The target is a HIT domain-containing protein from Nocardia.

Target sequence: MGPVVYADEVVVVTHRVLGAGTGVVPGYLFVEPRRHVGNLAHLTWEEAQALARAVWCGARALDAEFAPRHVFSMIAGRSVAHLHQHLFVRPRSMPEEFAWHDVDSWTGGERLDAEGLVLLCSKLSRWFGE

Starting minibinder sequence: SELSPAEQLARLHAPAMPGLSSEIYVLDFDEDMTDEEMEERMNEAVEEAEEYFEENGLDGNIIQLIIDFSDN

Here is the predicted structure of the unmutated complex.
């Protein structure tokens, strides 16, 4: 599990840490219910609302901090061990030949070390206020 | 007709907030679709959203995919 950006009693938002060998691709978050849920049909109404609100706050945070071409969100609704929503940026400088989701294959973008990641997560967390 | 769980979730993800437009696609996959067909459907949704944003002069917006499997 990567650094926590936001957490409450219902949902948690973390930053992905995949790719640590050459640094972390910044601006890739996971939004997930705290309860172990594997299927969209099993979310409580409160959980569905909390997920949607956290995604909105996270998208605003990513847009503000990265000014990306797009913010992408994706959730698959079944056959997962633990339900989670992907929320990530596609940088404007990323060449168009890379697939919309393939942020890991592009080596020309900025990547963060552990200190940079902690700082980024601190900046993003400010967008999840009431 | 009644809304699927994925469609209900999509309605929650389409907030009426100024400043950041969201295009949301519920993609309904059958058990007999290949991985290639699923990928093509996702790519088509992203392309449609990008075209919509370009045609309307919108930039920096969110594109959301909610993926559902019909037999679950």
């Amino acid at each position: 599990m990567g650094p926590v950006v936001y957490a409450d009693e219902v949902v948690v938002v973390t930053h992905r840490v995949l790719g640590a060998g050459t640094g972390v691709v910044p601006g890739y978050l996971f939004v997930e219910p705290r309860r172990h849920v594997g299927n969209l049909a099993h979310l409580t109404w409160e959980e569905a609302q909390a997920l949607a609100r956290a995604v909105w706050c996270g998208a605003r945070a990513l847009d503000a901090e990265f000014a990306p071409r797009h913010v992408f969100s994706m959730i698959a609704g079944r056959s997962v061990a633990h339900l989670h929503q992907h929320l990530f940026v596609r940088p404007r400088s990323m060449p168009e030949e890379f697939a919309w989701h393939d942020v890991d294959s592009w080596t020309g973008g900025e990547r963060l070390d552990a200190e940079g990641l902690v700082l980024l997560c601190s900046k993003l967390s400010r967008w999840f206020g009431e | 007709s009644e809304l699927s769980p994925a469609e209900q979730l999509a309605r929650l993800h389409a907030p009426a907030m100024p400043g950041l437009s969201s295009e949301i696609y519920v993609l309904d996959f059958d058990e007999d679709m290949t991985d290639e067909e699923m990928e093509e459907r996702m790519n088509e949704a992203v392309e449609e959203a990008e075209e919509y944003f370009e045609e309307n002069g919108l930039d920096g917006n969110i594109i959301q995919l909610i993926i559902d499997f019909s037999d679950n």

All structures and binding effects here are computed, and confirming them would take experiments.

Trial 1 makes G60R and N61S. The binder's Gly60 only grazes the target, while Asn61 hydrogen-bonds through backbone atoms to target His70 and Val71. Predicted binding is unchanged. Arg60 gains a salt bridge to target Asp63, and both new residues pair with the backbone of target Arg69, but packing lost elsewhere may offset this. Neither substitution is kept.

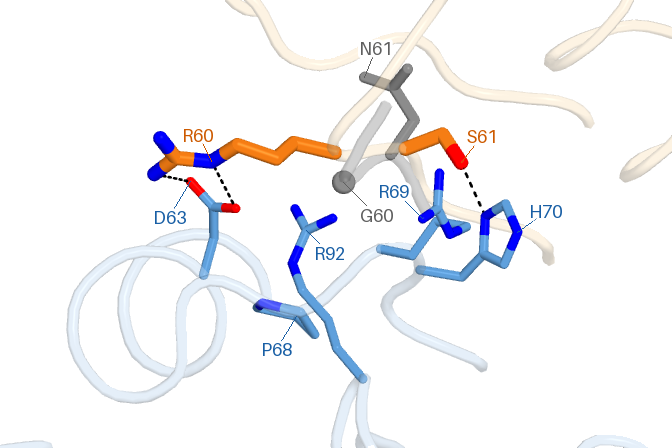
G60R and N61S near target Asp63, Arg69 and His70, with old side chains gray, new ones orange and target residues blue. Throughout, dashed lines are the polar contacts of just the one model drawn; the text goes by what most predictions agree on, which may be fewer bonds.

Trial 2 combines D59E, I62V and S70I. Asp59 forms a salt bridge with target Arg92, Ile62 rests on target Ala59 and Val71, and Ser70 has no lasting contact. The set is predicted to be neutral, so the starting design stays. The bridge disappears and Val62 sits more loosely, perhaps balanced by a new bridge from binder Asp71 to target Arg78.

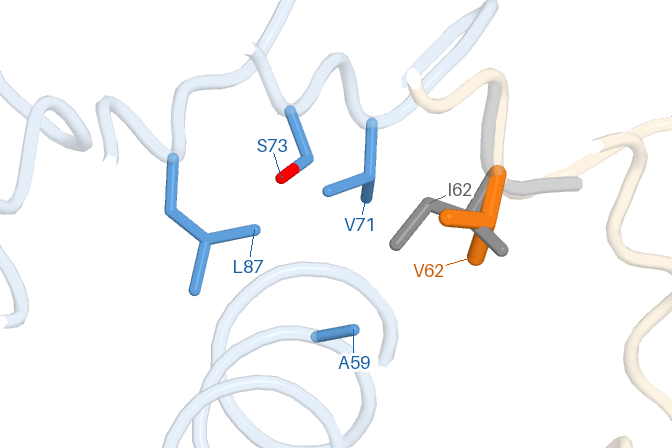
I62V beside target Ala59 and Val71.

Trial 3 tries H13Q and M33A. His13, in the binder's first helix, touches target Ala52 and Val55 and hydrogen-bonds to Gln85; Met33 is an unengaged loop residue. Predicted binding is stronger, making this the best design so far. Gln13 keeps those partners, and binder Glu31 gains a salt bridge to target Arg78. Flexible glutamine may fit more comfortably than a rigid ring, though neither substitution is tested alone.

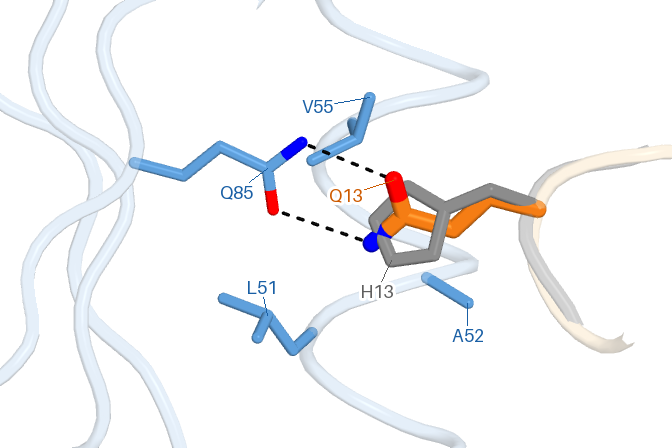
H13Q among target Ala52, Val55 and Gln85.

Trial 4 places Q64D and I67V in the binder strand that pairs with the target. Gln64 lies against target Ser73, and Ile67 against Met74, Ile75 and Ala76. Predicted binding is reduced. Asp64 hydrogen-bonds to target Ser73 and Gln85, but Val67 retains side-chain packing only with Met74. The cost of shielding a charge from water may outweigh the new bonds.

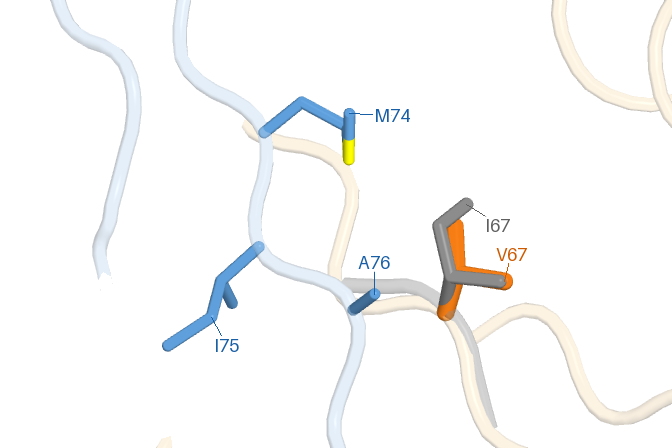
I67V beside target Met74, Ile75 and Ala76.

Trial 5 brings M17I, E39Y and N61F. Met17 touches target Trp56 and Ala59, Glu39 hydrogen-bonds to target His101, and Asn61 pairs with target Val71. Predicted binding is much weaker. Phe61 preserves the pairing, but Ile17 misses Ala59 and Tyr39 trades the hydrogen bond for packing. Binder Leu20 also loses its contacts, so a loosened loop may contribute.

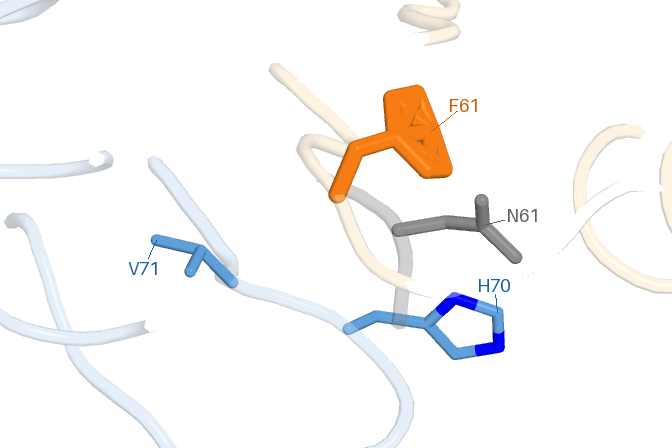
N61F next to target His70 and Val71.

Trial 6 changes both helices with L12M, E39G and N43Y. On the target, the old residues respectively cover Trp45, Ala48 and Gln49, hydrogen-bond to His101, and hydrogen-bond to Trp100. The combination is predicted to be strongly deleterious. Those hydrogen bonds vanish and Met12 loses Gln49. Glycine may also destabilize the second helix.

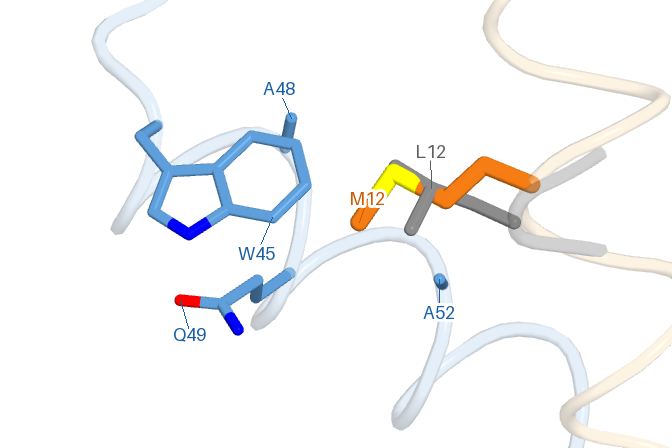
L12M facing target Trp45, Ala48 and Gln49.

Trial 7 pairs P18I with E50L. Loop residue Pro18 leans on target Trp56, and helical Glu50 on target His70. Predicted binding falls sharply. Leu50 still reaches His70, but Ile18 leaves Trp56. That modest change in contacts does not explain so large a drop.

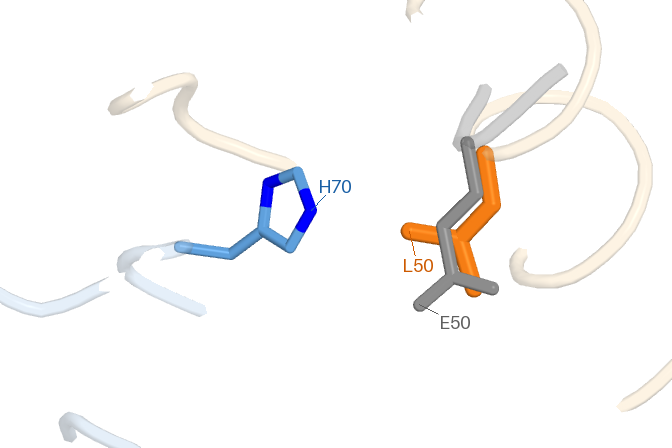
E50L beside target His70.

Trial 8 introduces Q13I and I62F. Gln13 contacts target Ala52, Val55 and Gln85, while Ile62 touches target Val71. Predicted binding is greatly reduced. Ile13 settles against target Leu51 and Ala52 but cannot hydrogen-bond to Gln85, and Phe62 spreads onto target Ala59 and Ser73. The added nonpolar contact apparently cannot make up for the lost bond and disturbances elsewhere, including the broken salt bridge from binder Glu31.

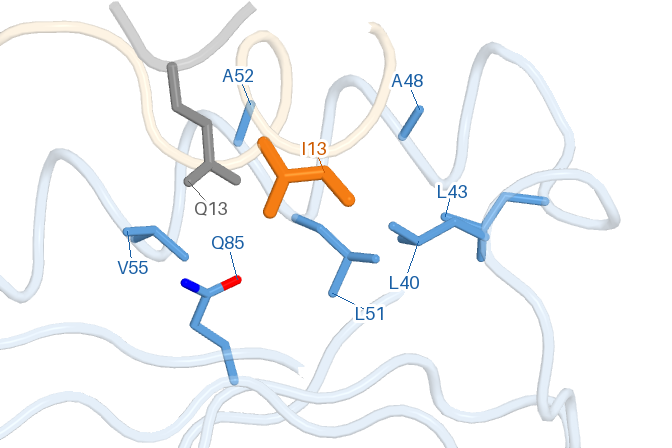
Q13I near target Leu51, Ala52 and Gln85, with the old binder laid onto the new pose.

Trial 9 shortens two strand side chains with I63V and I67V. Ile63 contacts target His70 and Phe72, and Ile67 spans target Met74 to Ala76. Predicted binding is far weaker. Backbone pairing survives, but Val63 loses His70 and Val67 packs only against Met74. This suggests that the strand needs side-chain coverage as well as hydrogen bonds.

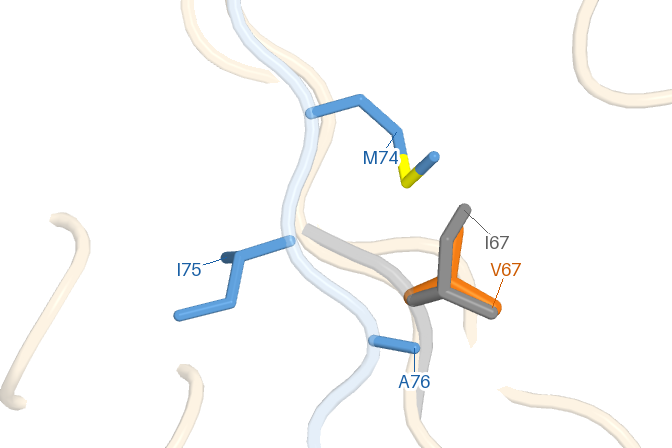
I67V with target Met74, Ile75 and Ala76.

Trial 10 tests E31F and I67Y, replacing the binder's salt bridge partner for target Arg78 and the isoleucine over target Met74 to Ala76. The pair is predicted to be deleterious. The bridge goes, and neither Tyr67 nor binder Leu65 holds Met74. Either loss could matter.

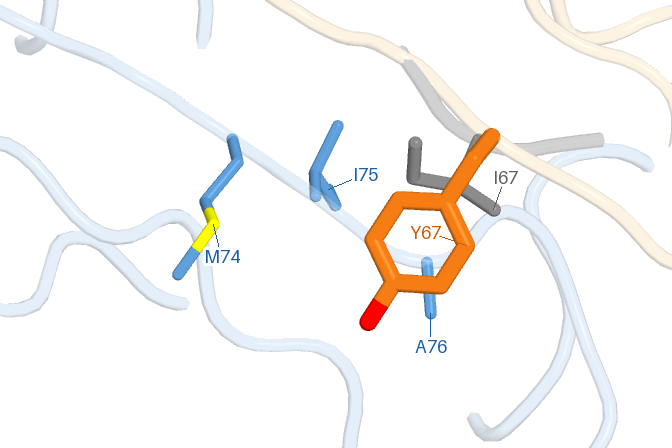
I67Y alongside target Met74, Ile75 and Ala76.

Trial 11 puts L9R and L12G in the first helix. Leu9 nestles against target Leu40 and Leu51, and Leu12 against target Trp45, Ala48 and Gln49. Predicted binding is much weaker, and the binder can no longer be placed reliably. Pushing a charge into a greasy patch while removing a neighboring side chain probably undermines the helix's docking.

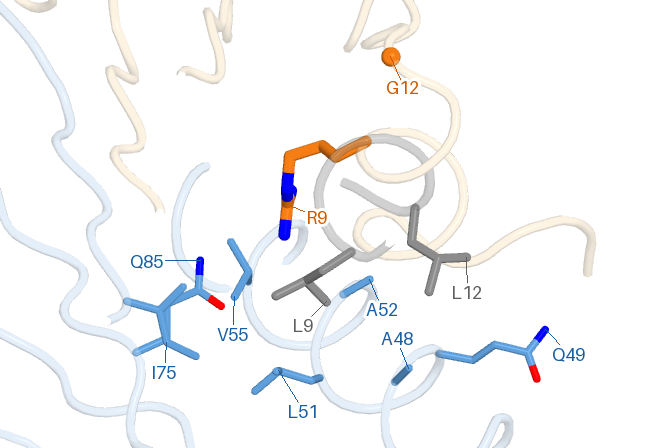
L9R and L12G laid onto the earlier design's pose, near target Ala48, Gln49 and Leu51.

Trial 12 makes M17F and L65Q. Met17 meets target Trp56 and Ala59, while strand residue Leu65 meets target Met74 and Trp100. Together they are predicted to be highly deleterious. Phe17 loses Ala59, and Gln65 loses Met74 despite intact backbone pairing. A polar amide likely suits this nonpolar spot poorly, although the bulky ring may share the blame.

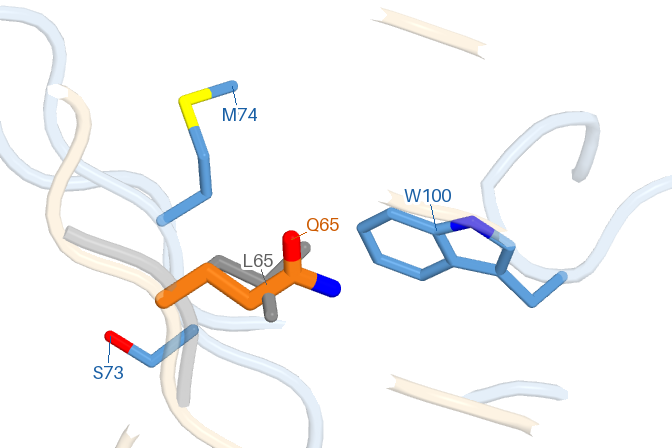
L65Q among target Ser73, Met74 and Trp100.

Trial 13 combines P18S, I62V and I67V, at positions touching the target's Trp56, Val71 and Met74 to Ala76, respectively. Predicted binding is weaker. Ser18 lets go of Trp56, Val62 only brushes the surface, and Val67 keeps just its backbone bonds. Small packing losses may be adding up.

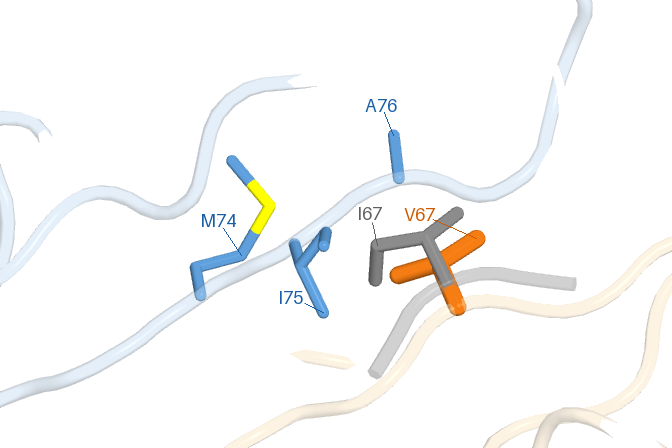
I67V opposite target Met74, Ile75 and Ala76.

Trial 14 makes P15E, L20M and I62V. Pro15 skims target Trp56, Leu20 rests on target Ala59 and Asp63, and Ile62 touches target Val71. Predicted binding is improved, and this becomes the best design so far. Glu15 has no stable partner, Val62 keeps Val71, and Met20 additionally reaches target Arg60. Binder Leu12 and Ala16 also gain contact with target Ala52. The longer methionine and the removal of a helical proline may help this region settle, though their effects are not separated.

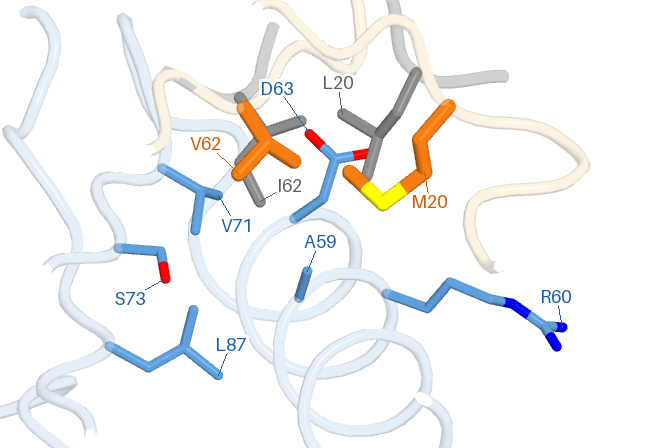
L20M and I62V near target Ala59, Arg60, Asp63 and Val71.

Trial 15 applies P18S and I67V to this new background. Pro18 now has a backbone hydrogen bond to target Trp56 as well as packing, and Ile67 still covers target Met74 to Ala76. Predicted binding is essentially unchanged, and neither is kept. Unlike in trial 13, Ser18 holds Trp56 and Val67 holds Met74, suggesting that tolerance depends on the surrounding design.

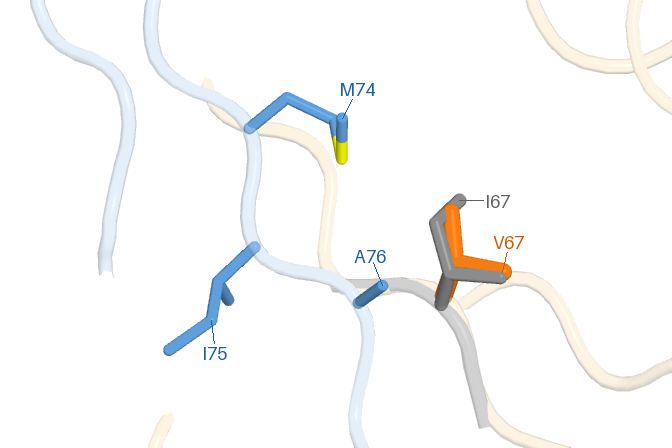
I67V near target Met74, Ile75 and Ala76.

Trial 16 tries M17L, N61S and Q64T. The old residues respectively touch target Val55 and Trp56, hydrogen-bond to His70 and Val71, and lie against Ser73. Predicted binding is reduced. Ser61 and Thr64 preserve their contacts, but Leu17 misses Val55. Every replacement of Met17 has shed a contact, hinting that its reach matters, though always alongside other substitutions.

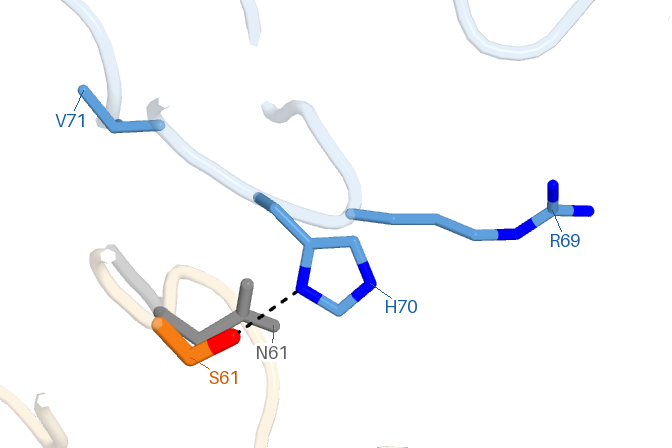
N61S beside target Arg69, His70 and Val71.

The best design overall comes from trial 14 and carries H13Q, P15E, L20M, M33A and I62V. Its predicted binding is much stronger than the starting design's, with a confidently modelled interface.

Final sequence: SELSPAEQLARLQAEAMPGMSSEIYVLDFDEDATDEEMEERMNEAVEEAEEYFEENGLDGNVIQLIIDFSDN

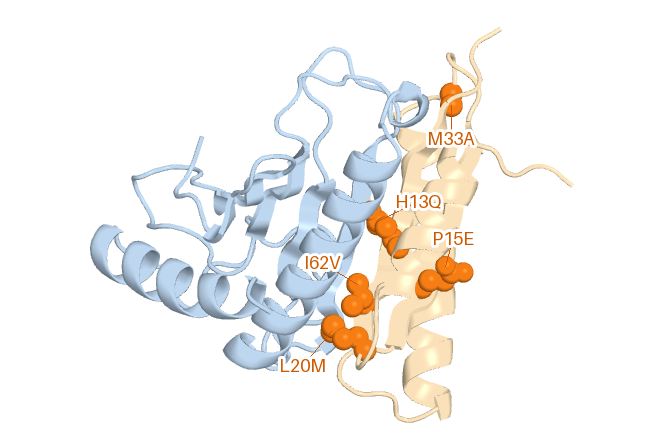
The final complex, with the target pale blue, the binder pale orange and side chains that differ from the start as orange spheres.

The predictions favor a binder whose strand, from position 61 to 67, pairs with the target backbone from Val71 to Gly77 and covers it with sizable aliphatic side chains at 63, 65 and 67. Valine is acceptable at 62, and in some backgrounds at 67. They also favor leucines at binder positions 9 and 12, a hydrogen-bonding glutamine at 13 for target Gln85, and flexible methionines at 17 and 20 along the target helix from Val55 to Asp63. In the binder's second helix, polar Asn43 and nonpolar Met42 and Val46 engage target Trp100.

Because substitutions came in groups, the cautions are tentative: avoid charge or glycine on the first helix's nonpolar face, a polar side chain at 65, aromatic rings at 62 or 67, and giving up the hydrogen bonds to target Gln85 and Trp100.